Reading a nanobody interface with a BolA-like protein

Target, a BolA-like protein: MSRIERIQEKLSVLKPHFQEIIDESYKHASHYDGIHSHIKIRIAAETLQGKSLIVSHRTINNLLADEFNSGLHALSIEVI

Starting nanobody: QVQLQESGGGLVQAGGSLRLSCAASGSISALILMGWYRQAPGKQRELVAHSDENGRTYYADSVKGRFTISRDNAKNTVYLQMNSLKPEDTAVYYCNAYERISSSDLTVYWGQGTQVTVSS

The site spans a helical face of the target, including Leu53, Ile54, His57, Arg58 and Asn61, and a neighboring strand from Ala74 to Val79. Nanobody residues 104 to 110, mostly in the CDR3 loop, pair with that strand through backbone hydrogen bonds. Numbering is sequential along each chain, not by an antibody scheme.

All structures here are predicted, and every verdict on binding is computed from them rather than measured. Each candidate makes substitutions in the template, the best nanobody so far, and is compared with it.

Problem. What do S29R in CDR1 and D105E in CDR3 do to the starting design?

Solution. The pair is predicted to be very helpful and becomes the template. Glu105 keeps aspartate's salt bridge to target Lys40 and stays near the like-charged Glu78, trading a hydrogen bond to Ser76 for packing on Ile77. Its extra reach may suit this spot. Position 29 makes no steady contact either way, but its share cannot be separated.

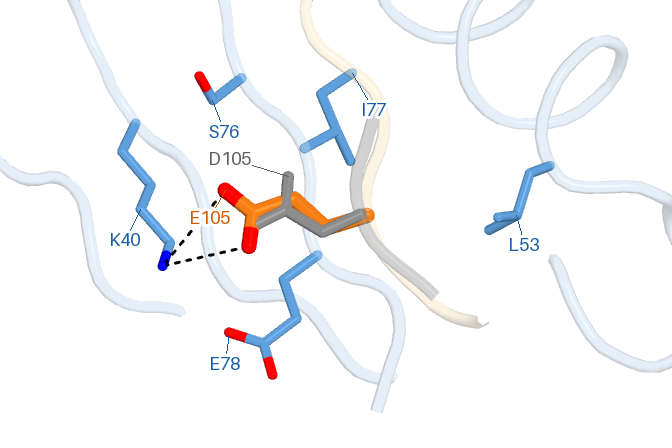
D105E near target Lys40, Ser76, Ile77 and Glu78, with the old side chain gray, the new one orange and target residues blue. In every panel, a dashed line is a polar contact in that particular model; the text follows the consensus of the predictions, so the two can differ.

Problem. How does the CDR3 pair S104V and Y109L fare?

Solution. It is predicted to be harmful. Val104 retains serine's backbone bond to target Val79, but Leu109 only grazes target His73 and Ala74, whereas tyrosine rested on Ala74. A flat ring may cover that small residue better.

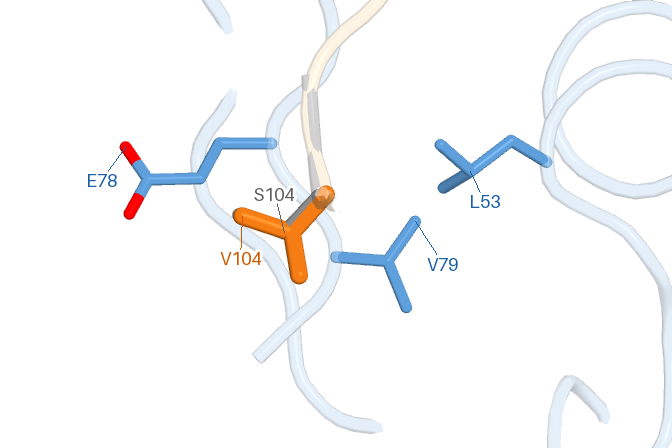
S104V beside target Glu78 and Val79.

Problem. What follows from S104F with L106Q?

Solution. The prediction is very harmful. Both backbone bonds to the target strand survive, and Gln106, like leucine, lies against target Leu53, Ile54 and His57. A polar amide probably suits that greasy patch poorly, though Phe104 may also cost something.

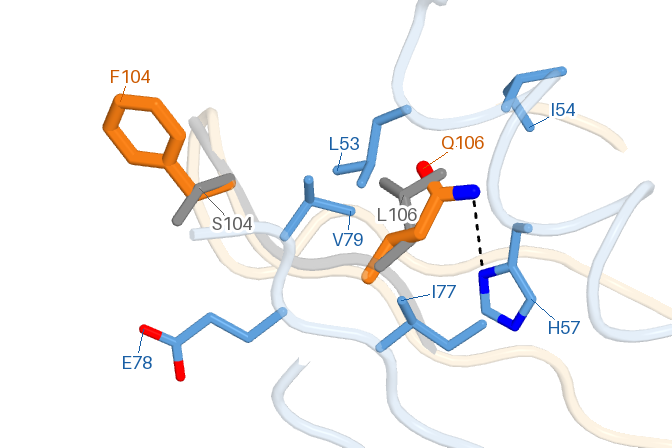
L106Q and S104F with target Leu53, Ile54, His57 and Val79.

Problem. What if E105Q is combined with Y109G?

Solution. This candidate is predicted to be very harmful. Neutral Gln105 gains a hydrogen bond to target Ser76 but forfeits the Lys40 salt bridge, while Gly109 has no side chain to cover target Ala74. Either loss could matter.

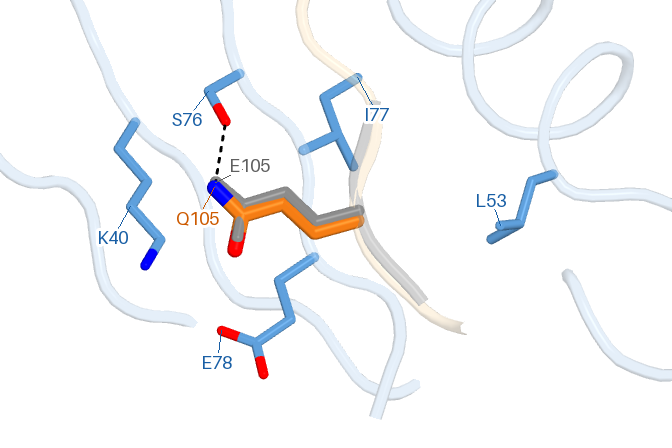
E105Q near target Lys40, Ser76 and Glu78.

Problem. How do T107P and V108L compare with the template?

Solution. They are predicted to be very harmful, leaving no reliable pose. Thr107 hydrogen-bonded to target Ser76, and Val108 paired with target Leu75. Proline lacks threonine's hydroxyl and constrains the backbone, so it plausibly disrupts the strand.

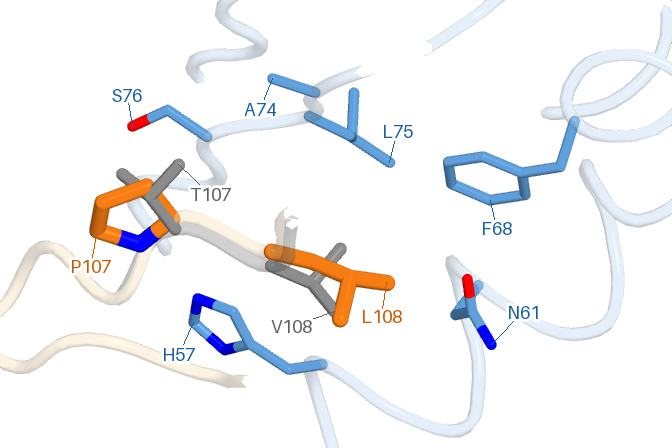
V108L and T107P by target Phe68, Leu75 and Ser76.

Problem. What is the effect of L33F in CDR1 with Y109D?

Solution. A harmful effect is predicted. Phe33 leans on target Ile54 just as leucine did, while short, charged Asp109 makes little contact with target Ala74. Losing the ring may again be the cost.

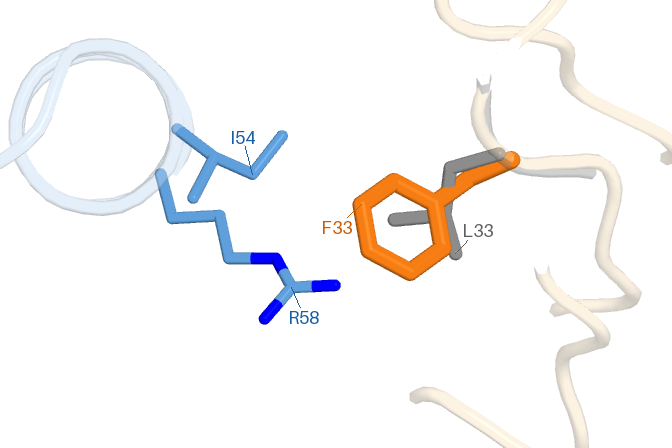
L33F beside target Ile54 and Arg58.

Problem. How does Y98W in CDR3 fare alongside S104T?

Solution. The pair is predicted to be harmful. Tyr98 touched target Ile54 and His57 and hydrogen-bonded to Asn61. The larger Trp98 keeps only His57 and adds Arg58, suggesting an awkward fit. Thr104 preserves the backbone bond.

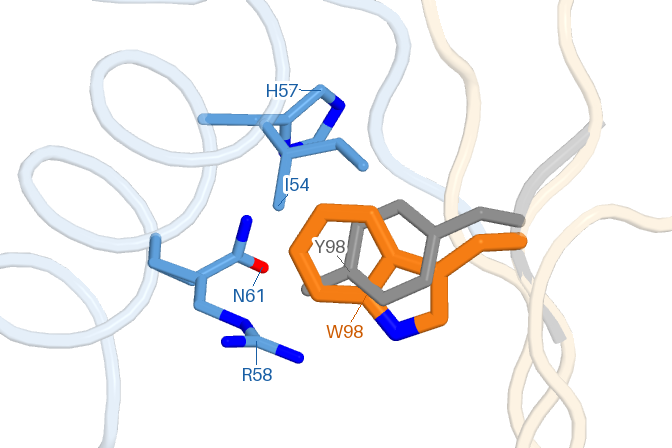
Y98W among target Ile54, His57, Arg58 and Asn61.

Problem. What happens with E105K and L106I?

Solution. These are predicted to be very harmful, and the pose becomes uncertain. Lysine puts positive charge where glutamate paired with target Lys40, which would invite repulsion. Isoleucine's earlier branch may also fit leucine's patch badly.

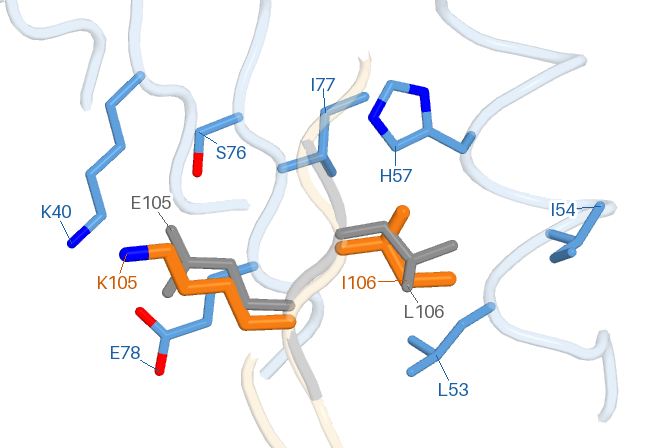
L106I and E105K near target Lys40, Leu53, Ile54 and His57.

Problem. What do R100K and L106W bring to CDR3?

Solution. The change is predicted to be harmful. Lys100 loses arginine's faint touch on target Leu53. Trp106 keeps its backbone bonds but stops packing on target His57, and both neighboring positions 105 and 108 shed contacts, suggesting too much bulk.

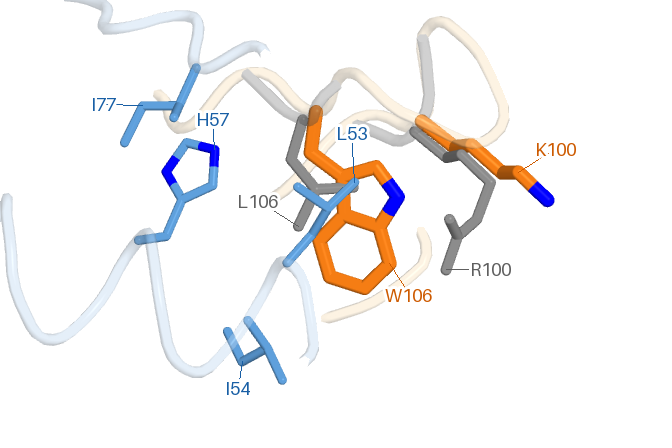
L106W and R100K by target Leu53, Ile54 and His57.

Problem. How does the template respond to S104N and Y109F?

Solution. They are predicted to be harmless, with no clear gain, so the template stays. Asn104 adds a hydrogen bond to the backbone of target Val79. Phe109 still covers target Ala74, so tyrosine's hydroxyl seems dispensable.

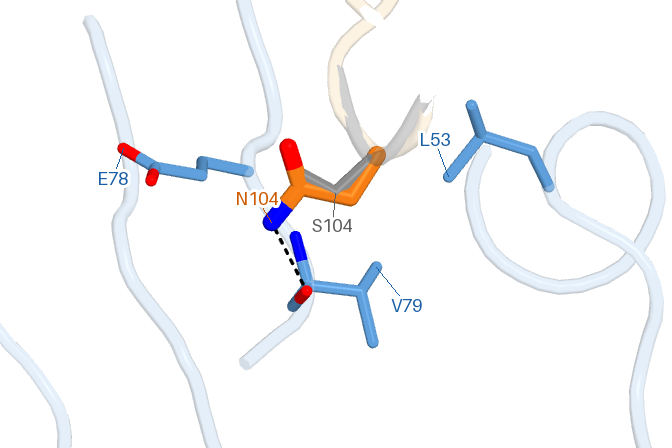
S104N next to target Glu78 and Val79.

Problem. What comes of L33E with V108L?

Solution. This pair is predicted to be helpful and is carried forward. Glu33 exchanges packing on target Ile54 for a salt bridge to Arg58, a plausible source of the gain. Leu108 keeps the backbone bond to target Leu75 and contact with Phe68, but loses valine's packing on His57 and Leu75. Its acceptance here points to proline in the earlier T107P candidate.

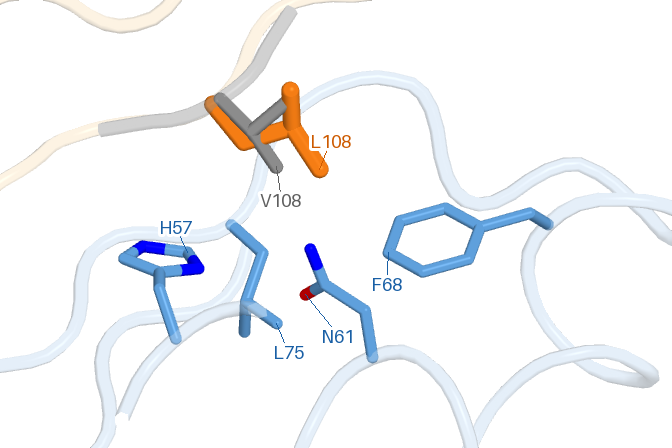
V108L among target His57, Asn61, Phe68 and Leu75.

Problem. How do E33D and Y109L fare?

Solution. Together they are predicted to be harmful. Asp33 still bridges to target Arg58, whereas Leu109 again hardly reaches target Ala74, making the missing ring the likelier cause.

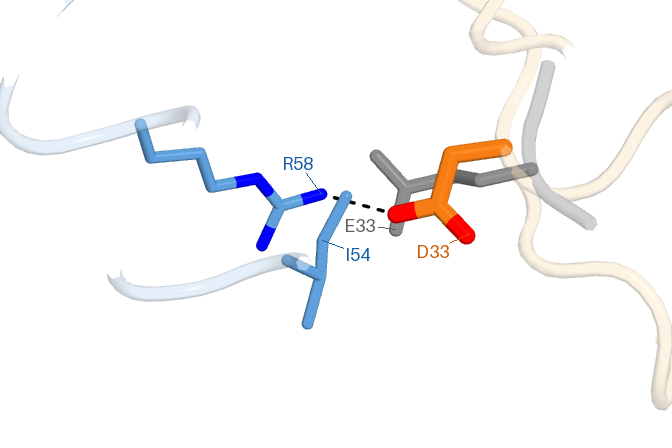
E33D beside target Ile54 and Arg58.

Problem. What results from Y98F with L106F?

Solution. A very harmful result is predicted. Phe98 loses the hydrogen bond to target Asn61 and contact with Ile54. Phe106 retains leucine's contacts, but the binder's Thr107 loses its bond to target Ser76, perhaps because the ring shifts the strand.

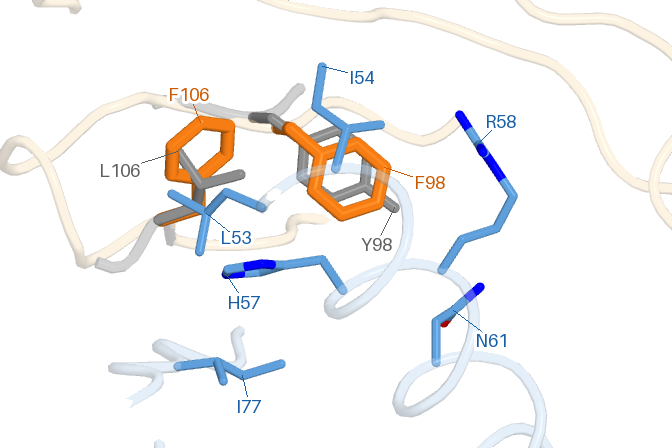
L106F and Y98F by target Leu53, Ile54, His57 and Asn61.

Problem. What do E99D and R100L do in CDR3?

Solution. They are predicted to be helpful and enter the template. Position 99 has no steady contact before or after, and Leu100 merely brushes target Leu53. Elsewhere, Leu108 gains packing on target Asn61 and Glu105 loses it on Ile77. These contacts do not clearly explain the gain.

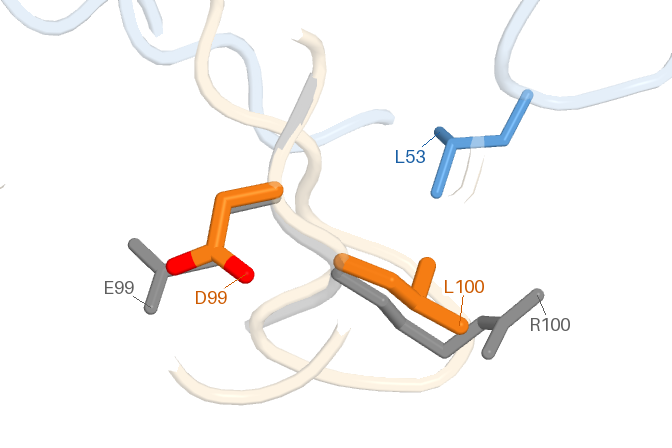
R100L and E99D near target Leu53.

Problem. How does I32L in CDR1 fare with L108F?

Solution. The candidate is predicted to be harmful. Leu32 meets target Ile54 more fully than isoleucine did, and Phe108 adds target Phe68. However, Glu33 loses its packing on target Ile54, and Leu106 its backbone bond to His57, so the additions may displace useful contacts.

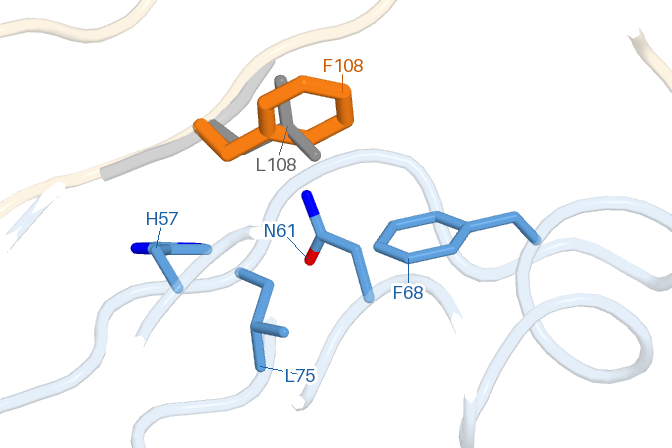
L108F among target His57, Asn61, Phe68 and Leu75.

Problem. What is the outcome of L100F with S102G?

Solution. It is predicted to be very harmful. Phe100 packs more firmly on target Leu53, while Gly102 loses serine's slight touch there. The contacts leave the drop unexplained, although glycine may loosen the loop.

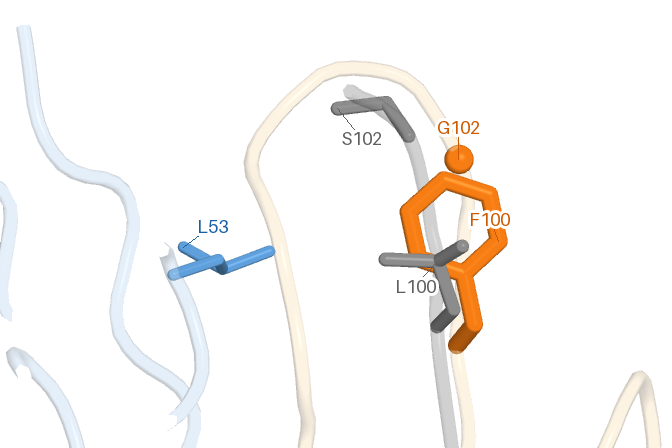
L100F and S102G near target Leu53.

Problem. How do L108Y and Y109T compare with the template?

Solution. Both together are predicted to be very harmful. Tyr108 adds contact with target Phe68, and Thr109 still touches target Ala74. No lost contact accounts for this, but crowding at 108 or the missing ring at 109 could.

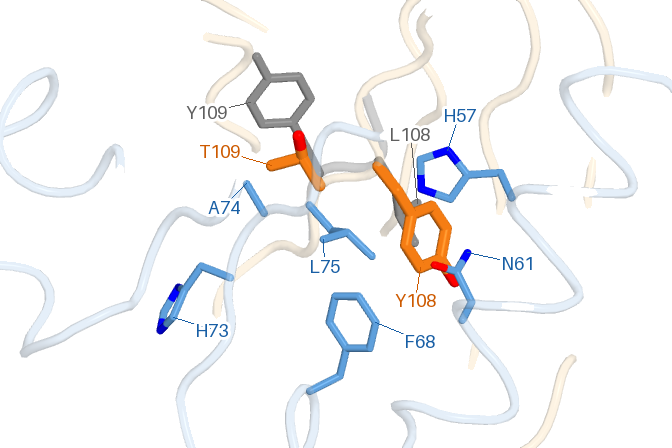
L108Y and Y109T by target His57, Asn61, Phe68 and Ala74.

Problem. What follows from S104L and E105R?

Solution. The pair is predicted to be very harmful. Leu104 keeps the backbone bond to target Val79. Arg105 finds a salt bridge with target Glu24, but its former partner Lys40 is now a nearby like charge, which probably outweighs that gain.

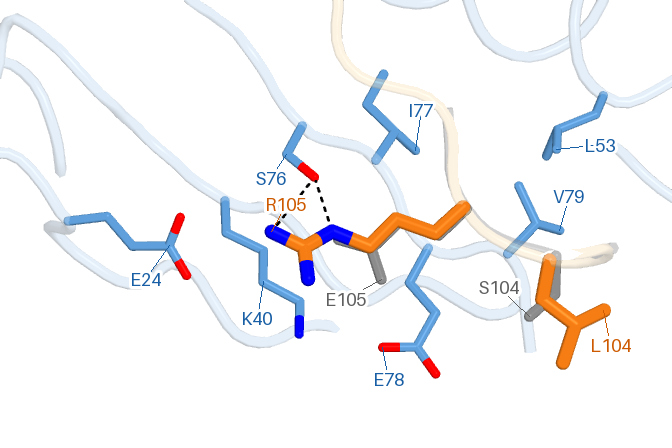
E105R and S104L near target Glu24, Lys40, Glu78 and Val79.

Problem. What happens when Y98F accompanies S104T?

Solution. This is predicted to be harmless, about level with the template, which is retained. Phe98 loses the bond to target Asn61 but stays against Ile54 and His57, and Thr104 holds the backbone bond. Although the templates differ, this casts suspicion on Trp98 and Phe106 in the earlier pairs.

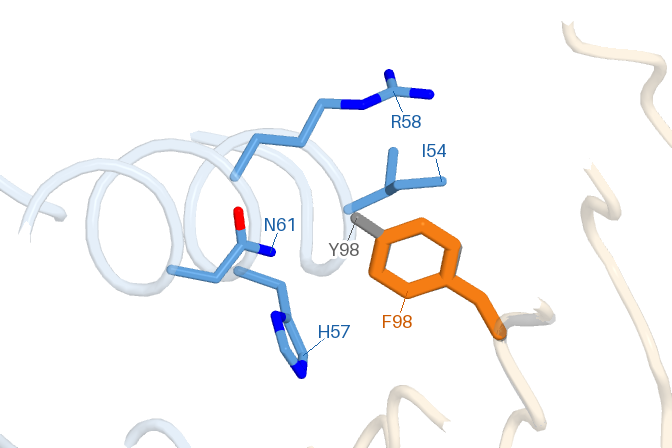
Y98F among target Ile54, His57, Arg58 and Asn61.

The best design carries S29R, L33E, E99D, R100L, D105E and V108L. It has a confidently modelled interface and is predicted to bind far better than the start.

Final nanobody: QVQLQESGGGLVQAGGSLRLSCAASGSIRALIEMGWYRQAPGKQRELVAHSDENGRTYYADSVKGRFTISRDNAKNTVYLQMNSLKPEDTAVYYCNAYDLISSSELTLYWGQGTQVTVSS

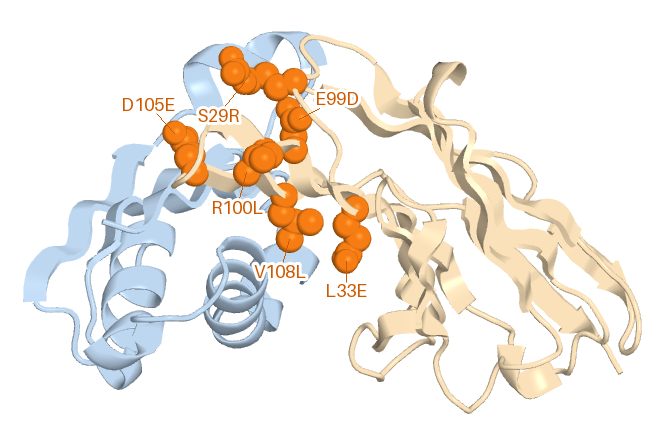
The final complex, with the target pale blue, the binder pale orange and side chains that differ from the start as orange spheres.

Because substitutions come in pairs, the preferences of single positions are inferences. The predictions favor an intact binder strand from 104 to 110, with leucine at 106 against target Leu53, Ile54 and His57, threonine at 107 by target Ser76, and a moderate aliphatic residue such as leucine at 108. They favor glutamates at 105 and 33, facing target Lys40 and Arg58, and tyrosine or phenylalanine at 98 and 109. Small polar residues suit 104, and Asp99 with Leu100 is preferred for unclear reasons.

They disfavor positive charge at 105, proline at 107, tryptophan at 98, aromatic rings at 106 or 108, glutamine at 106, and loss of the ring at 109.